The target is a nucleotidyltransferase from Actinomycetes.

Target sequence: MILGVWSRSVAPSGDPDPMGGELTDRLVDEHTILQVVVGSRAFGLAGPGSDTDRRGVYALPAAAFWPLTKPAPHHEGPLPEQFRWEVERVCVLGLAANPNVLEVLHSPLVESCTPLGGELRDLTPAFLSRRVADTYLRYATAQFAKAQRGVERDGTPVWRHVTHLIRLLAAGGHLVRTGELVLDVGPDRDRLLALKAGALPWPEVVAWRNRLTDRLTADLERSPLPEHPDTDRVERWLVSVRRRSVGGPA

Starting binder: GISVKEFVELLARGEKPLTYEEFVLLLFDFFEKYGTDGEISYSEDDDEEELFDRLSELFDEYERLRRQ

Predicted complex (target, then binder):
Amino acid sequence: MILGVWSRSVAPSGDPDPMGGELTDRLVDEHTILQVVVGSRAFGLAGPGSDTDRRGVYALPAAAFWPLTKPAPHHEGPLPEQFRWEVERVCVLGLAANPNVLEVLHSPLVESCTPLGGELRDLTPAFLSRRVADTYLRYATAQFAKAQRGVERDGTPVWRHVTHLIRLLAAGGHLVRTGELVLDVGPDRDRLLALKAGALPWPEVVAWRNRLTDRLTADLERSPLPEHPDTDRVERWLVSVRRRSVGGPA
Amino acid sequence: GISVKEFVELLARGEKPLTYEEFVLLLFDFFEKYGTDGEISYSEDDDEEELFDRLSELFDEYERLRRQ
Repeated sequence: MILGVWSRSVAPSGDPDPMGGELTDRLVDEHTILQVVVGSRAFGLAGPGSDTDRRGVYALPAAAFWPLTKPAPHHEGPLPEQFRWEVERVCVLGLAANPNVLEVLHSPLVESCTPLGGELRDLTPAFLSRRVADTYLRYATAQFAKAQRGVERDGTPVWRHVTHLIRLLAAGGHLVRTGELVLDVGPDRDRLLALKAGALPWPEVVAWRNRLTDRLTADLERSPLPEHPDTDRVERWLVSVRRRSVGGPA
Repeated sequence: GISVKEFVELLARGEKPLTYEEFVLLLFDFFEKYGTDGEISYSEDDDEEELFDRLSELFDEYERLRRQ
């Protein structure tokens, strides 16, 4: 429920789905309050031919939720690698310390931002809590487990996935230690690019992952982050957004 | 066959609590042997964040069941 999987099991169609509230690209664009670039470009790991991973947030007016058929909580496309959440879904995922949502809200590569988008970015400290240690560790742990199986089965992992898990641990570790989420990998860039190219021996990668995990875990007790996110502040903001949409544009 | 949800319930009845890593490894074994019921994408594609979100949800359910 809180961290539910996107409903991708239902095949998209050109015809209206009577059970879902599919949204046109135009409607989502009209209500988009924030769009940013994430992924390798935001991390400082982009090379020739790197994708442009676009993520955004749209805020539908309250009236969109009054009919029996509710609008979709997210929207893919129309560009390749483009994905947007409805603002309520962002709030739910952010309060659960979802690393992808948190990193979208912290990206320095802003393509568009309305006044509401600015409010959402200003709200970002309310999402941050010591819960990030758990979510960052779980993502990295699951990705490492999958990579290790690939090494055992095929002799090699998918190197871009391994690079992402190391970057995630480093960013999560910095966040736990300092309270700030920084996407650019900084001085780790060359080593992460070597990893992405498959140029590091697997035992070195395992040792690197283990050191990052141990440090993140050890730093948690002294983290400046609060134990829990400020749920009340986030909810009050979301309610305000919906109320303002009734009296005027969102 | 046995569903992913039924497998998680079975794991929750075990004597020792699993770490998240142990839990994930068992689920990956299950997916590779028995499939995912179509509710989880277990492939090397661009939707890995969905997989990891779902694994985290399943582990939360596992922990909830053990508290019972």

All structures and binding effects here are predictions, not measurements, and may be mistaken.

## Mutant 1

Does the Leu55→Asp + Phe59→Tyr mutant hold onto the target as well as the starting binder?

Result: No, it is predicted to hold on far less well, and the starting binder remains the current lead. Binder Leu55 grazes target Ala142, and binder Phe59 rests against target Arg138, but the mutant cannot be placed reliably. A charge replacing leucine may disturb the binder's own packing, though neither change is tested alone.

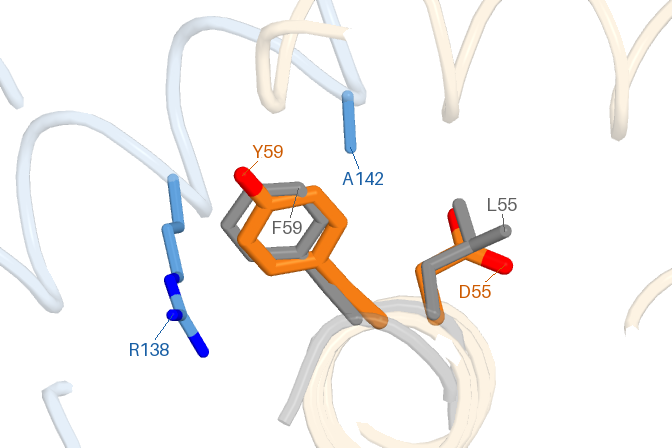
Leu55→Asp + Phe59→Tyr near target Arg138 and Ala142, with old side chains gray, new ones orange and target residues blue. Dashes in these pictures mark polar contacts in a single prediction; only those that persist from model to model count as bonds in the text.

## Mutant 2

How does Glu44→Pro + Phe52→Met compare with the current lead?

Result: It is predicted to outperform the current lead, and both changes carry forward. Binder position 44 still skims target Lys146, Val158 and His161, while position 52 still lies against target Tyr139, Ala142 and Gln143. The binder shifts, but these unchanged contacts do not explain the gain. Proline may help by stiffening its loop.

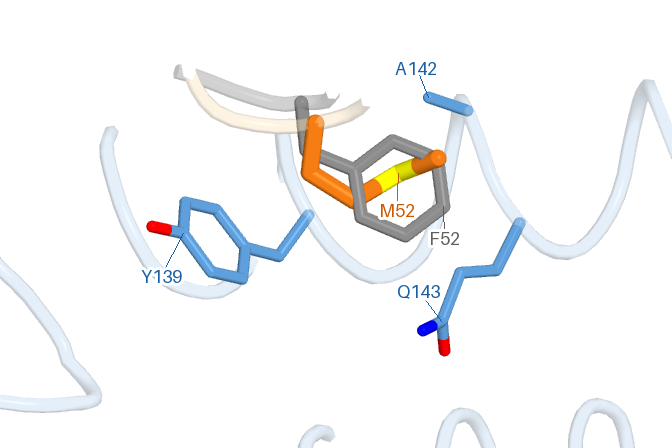
Phe52→Met beside target Tyr139, Ala142 and Gln143.

## Mutant 3

True or false: Phe28→Tyr + Ser56→Ala + Phe59→Tyr would boost affinity for the target?

Result: False; predicted affinity goes down. Both tyrosines preserve the earlier packing, and binder Tyr28 adds a hydrogen bond to the backbone of target Ala142. Binder Ala56, however, loses the serine's hydrogen bonds to target Arg138, which may outweigh that addition.

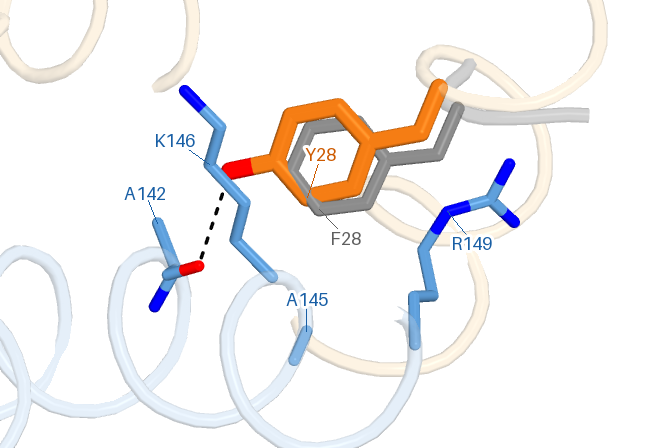
Phe28→Tyr with target Ala142, Ala145, Lys146 and Arg149.

## Mutant 4

Does the binder keep its grip with Leu25→Phe + Glu50→Thr + Arg54→Lys?

Result: No, its predicted grip is far weaker, with no dependable bound position. In the current lead, binder Glu50 and Arg54 have little or no target contact, whereas Leu25 sits against target Ala145. A bulky ring may not fit that close approach between helices, but the other changes could contribute.

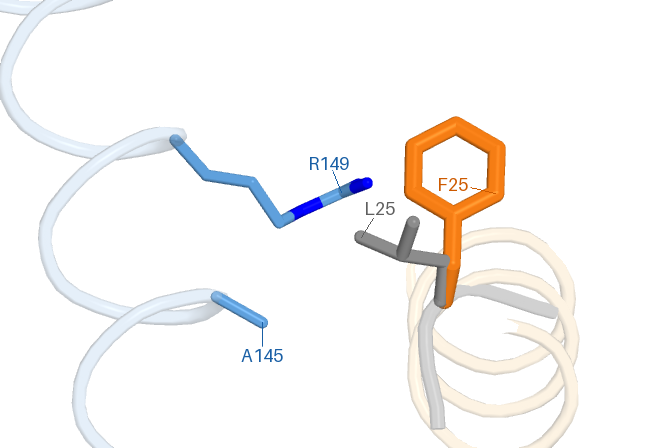
Leu25→Phe near target Ala145 and Arg149, with the mutant overlaid on the earlier design's pose.

## Mutant 5

How does Tyr20→Met + Glu49→Asp + Glu57→Arg affect the binder?

Result: It is expected to underperform the current lead by a wide margin. Beforehand, binder Tyr20 leans on target Arg138 and Thr141, binder Glu49 meets target Asn100, and binder Glu57 has no lasting contact. Losing the ring or shortening the acid could matter, but the mutant's placement is too uncertain to tell.

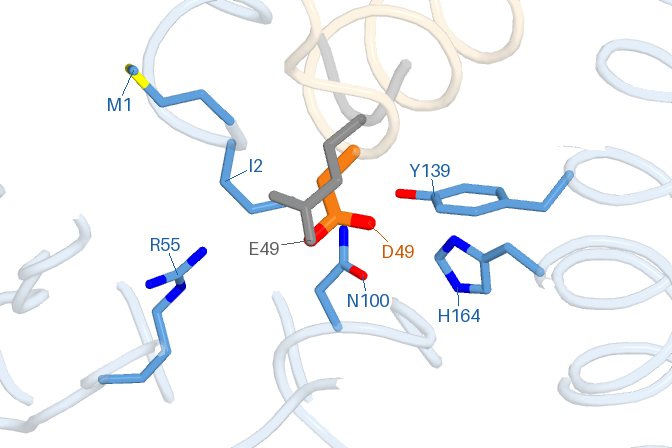
Glu49→Asp superimposed on the earlier design's pose, with target residues including Asn100, Tyr139 and His164.

## Mutant 6

True or false: Asp53→Glu + Glu63→Asp would strengthen binding?

Result: False; computed affinity falls. Binder position 53 loses its hydrogen bond to target Tyr139, and position 63 loses its salt bridge to target Arg138. Binder Glu49 also comes away from target Asn100. Both changes preserve charge, so side-chain length is the likely issue: polar bonds need the proper reach.

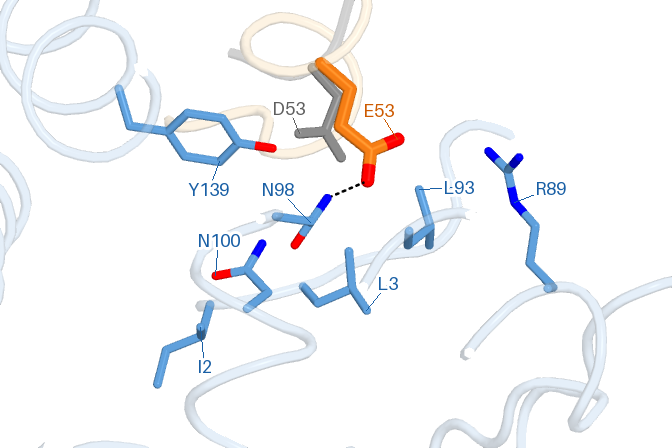
Asp53→Glu among target residues including Leu3, Leu93, Asn98 and Tyr139.

## Mutant 7

Does the Glu49→Pro + Met52→Tyr + Asp53→Phe mutant hold on as well as before?

Result: Yes, and it is predicted to hold even better, becoming the current lead. Binder Pro49 nestles against target Phe83 and Trp85, with a backbone hydrogen bond to Asn100. Binder Tyr52 stays against target Tyr139 and Ala142 and now hydrogen-bonds to Gln143. Binder Phe53 trades a hydrogen bond with target Tyr139 for nonpolar packing against Leu93 and Ala96.

As the binder shifts, its Asp46 gains a salt bridge to target Arg160, and its Glu63 loses the one to target Arg138. Covering hydrophobic surface plausibly helps, though no single change can take the credit.

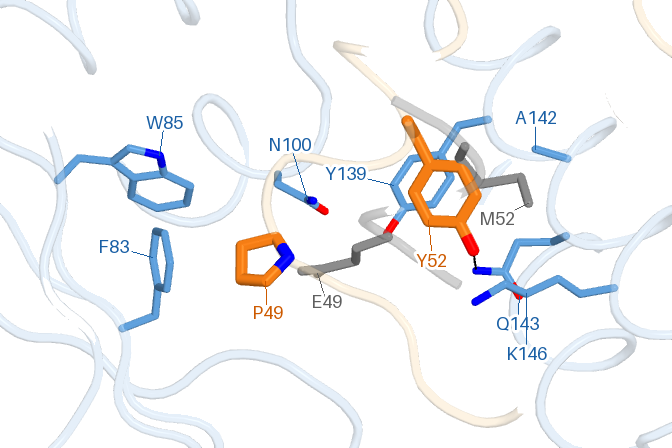
Glu49→Pro + Met52→Tyr with target residues including Phe83, Trp85, Tyr139 and Gln143.

## Mutant 8

How does Glu21→Asp + Phe28→Met measure up to the current lead?

Result: It is predicted to fall far short. Binder Asp21 hydrogen-bonds to target Thr141 but lacks the glutamate's contact with target Phe144 and salt bridge to Arg209, probably because it is shorter. Binder Met28 keeps the ring's neighbors, though perhaps it covers them less well. Binder Glu50 also loses contact with target Leu93.

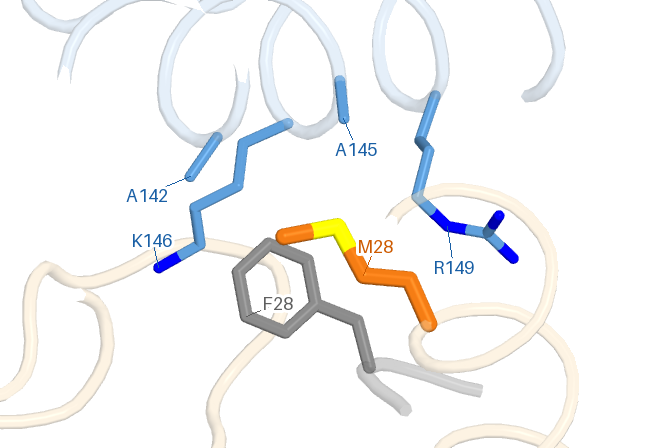
Phe28→Met beside target Ala142, Ala145, Lys146 and Arg149.

## Mutant 9

True or false: Ser43→Trp would raise the binder's affinity?

Result: False; modelled affinity drops. This binder loop position keeps its backbone hydrogen bond to target Lys146. However, binder Asp46 loses its salt bridge to target Arg160 and ends up near the negative charge of target Glu81. The large ring may therefore do its harm indirectly, by rearranging the loop.

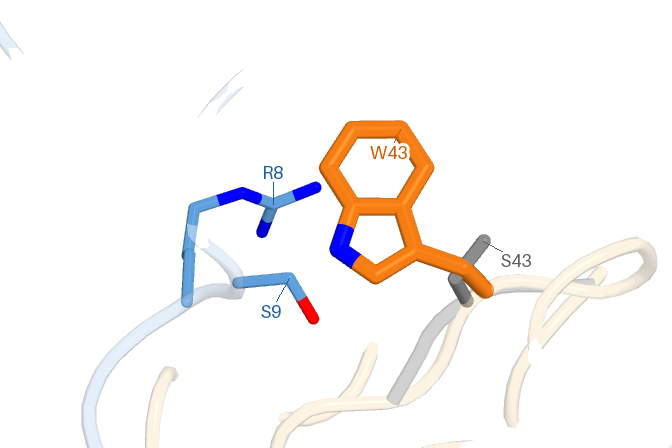
Ser43→Trp with target Arg8 and Ser9.

## Mutant 10

Does the Pro49→Leu mutant grip the target as well as the current lead?

Result: No, it is expected to grip less well. Binder Leu49 still meets target Phe83 but loses the packing against Trp85 and the backbone hydrogen bond to Asn100. Binder Glu50 also leaves target Trp85 and Leu93. Proline's compact, rigid shape seems to matter here beyond its nonpolar character.

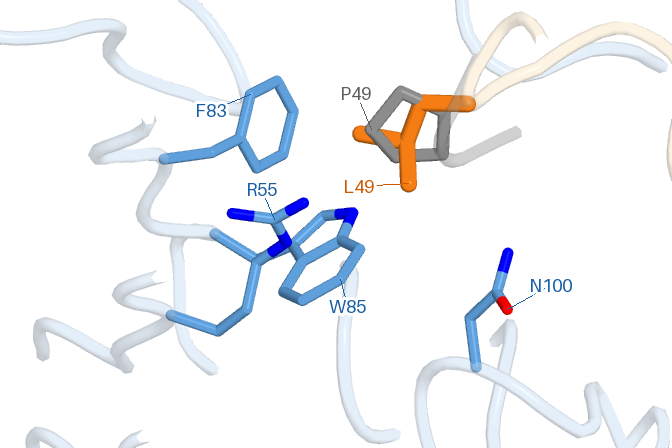
Pro49→Leu near target Arg55, Phe83, Trp85 and Asn100.

## Mutant 11

How does Phe53→Trp fare against the current lead?

Result: It is predicted to do better and becomes the current lead. Binder Trp53 retains contact with target Leu93 and Ala96 and extends to Leu3, Ala97, Asn98, Pro99, Thr135 and Tyr139. The larger ring probably fills this largely nonpolar patch more completely.

The binder also resettles: its Glu63 regains the salt bridge to target Arg138 and its Tyr52 reaches target Lys146, while its Pro49 leaves target Phe83.

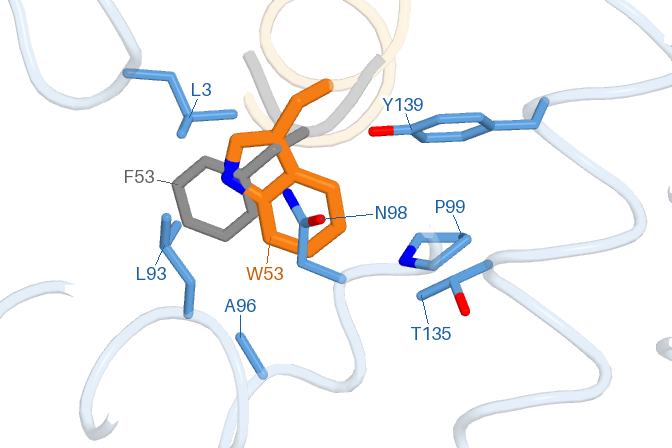
Phe53→Trp among target residues including Leu93, Ala96, Pro99 and Tyr139.

## Mutant 12

True or false: Phe28→Glu + Tyr52→Trp would improve affinity?

Result: False; predicted affinity falls sharply. Binder Glu28 forms a salt bridge with target Arg149 but gives up the ring's packing along Ala145, Lys146 and Arg149. The binder moves, its Trp52 lacks the tyrosine's contacts with target Gln143 and Lys146, and its Trp53 parts from target Tyr139. The new charge pair apparently cannot repay the lost packing.

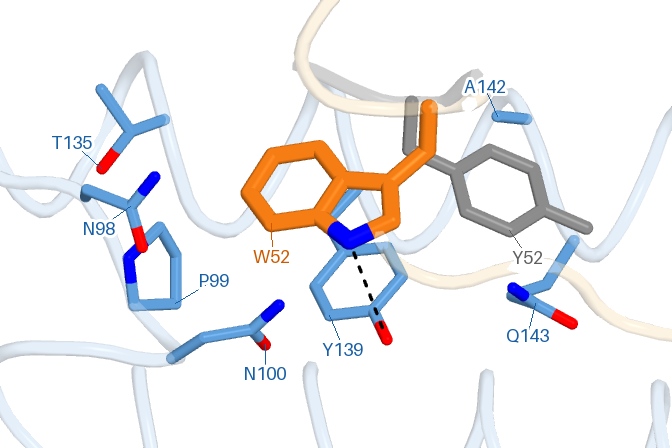
Tyr52→Trp with target residues including Tyr139, Ala142 and Gln143.

## Mutant 13

Does the binder hold on just as firmly with Asp47→Asn + Phe59→Gln?

Result: No, its computed hold is weaker. Binder Asn47 settles against target His161, which the aspartate only brushes, and binder Gln59 still lies against target Arg138. Binder Tyr52, though, loses contact with target Lys146. That loss, or removing an aromatic face from beside the arginine, may explain the decline.

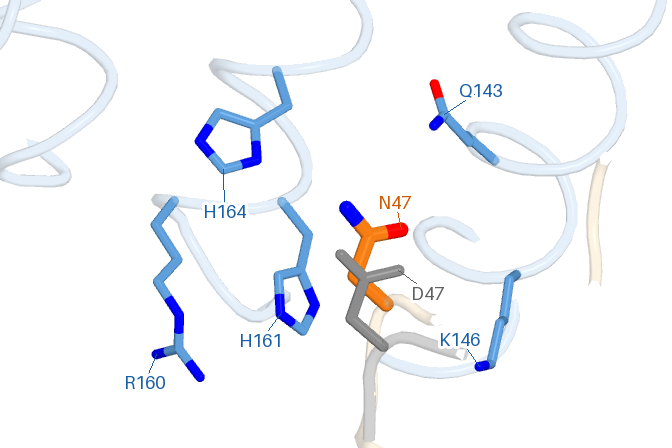
Asp47→Asn near target Gln143, Lys146, Arg160, His161 and His164.

## Mutant 14

What does Tyr20→Glu + Glu32→Ser do relative to the current lead?

Result: It is predicted to perform far worse, and no trustworthy bound arrangement emerges. The changes remove the binder ring that covers target Arg138 and Thr141 and the acid that pairs with target Arg149. Both mutants replacing binder Tyr20 fare very poorly, suggesting that its ring matters, although neither isolates it.

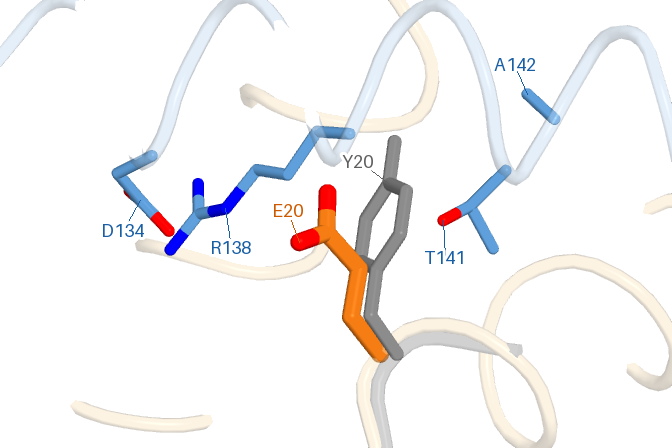
Tyr20→Glu overlaid on the earlier design's pose, near target Asp134, Arg138, Thr141 and Ala142.

## Mutant 15

True or false: Glu50→Ile + Glu63→His would tighten binding?

Result: False; affinity is predicted to go down. Binder position 50 has no persistent target contact before or after, while His63 loses the salt bridge to target Arg138. The binder shifts and its Tyr42 meets target Lys146, but this seemingly fails to offset the missing charge pair.

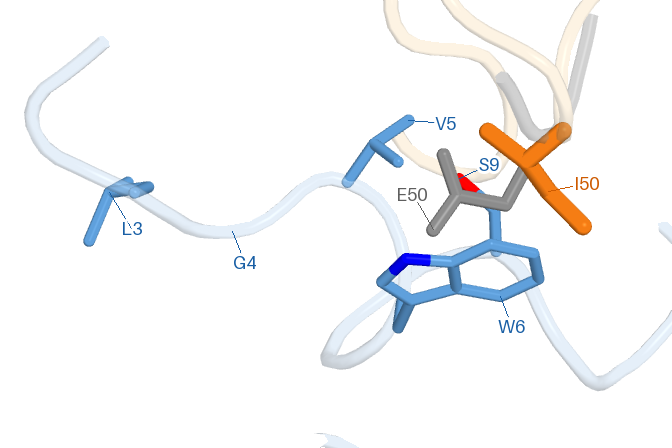
Glu50→Ile with target Leu3, Gly4, Val5, Trp6 and Ser9.

## What does this target want from a binder?

The best design is mutant 11, which carries Glu44→Pro + Glu49→Pro + Phe52→Tyr + Asp53→Trp relative to the start. It is predicted to bind far better than the starting binder, with a confidently modelled interface.

Final sequence: GISVKEFVELLARGEKPLTYEEFVLLLFDFFEKYGTDGEISYSPDDDEPELYWRLSELFDEYERLRRQ

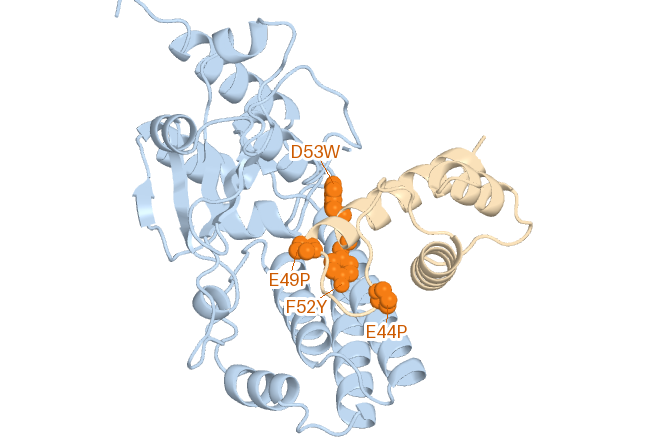
The final complex, with the target pale blue, the binder pale orange and side chains that differ from the start as orange spheres.

The predictions most clearly favor a large aromatic at binder position 53, where tryptophan covers the patch around target Leu93, Ala96 and Tyr139. They also favor keeping binder Tyr20, Val24, Leu25, Phe28, Tyr52 and Phe59 against the target helix running through Arg138 and Arg149.

Around that packing, the favored design offers acids to arginines: binder Glu21 to target Arg209, binder Asp29 and Glu32 to target Arg149, and binder Asp60 and Glu63 to target Arg138, which also hydrogen-bonds to binder Ser56.

Single changes argue against tryptophan at binder position 43 and leucine in place of Pro49. More tentatively, since those changes come in groups, the predictions disfavor shortening binder Glu21 or Glu63, adding bulk at Leu25 or Tyr52, and putting charges in place of Tyr20, Phe28 or Leu55.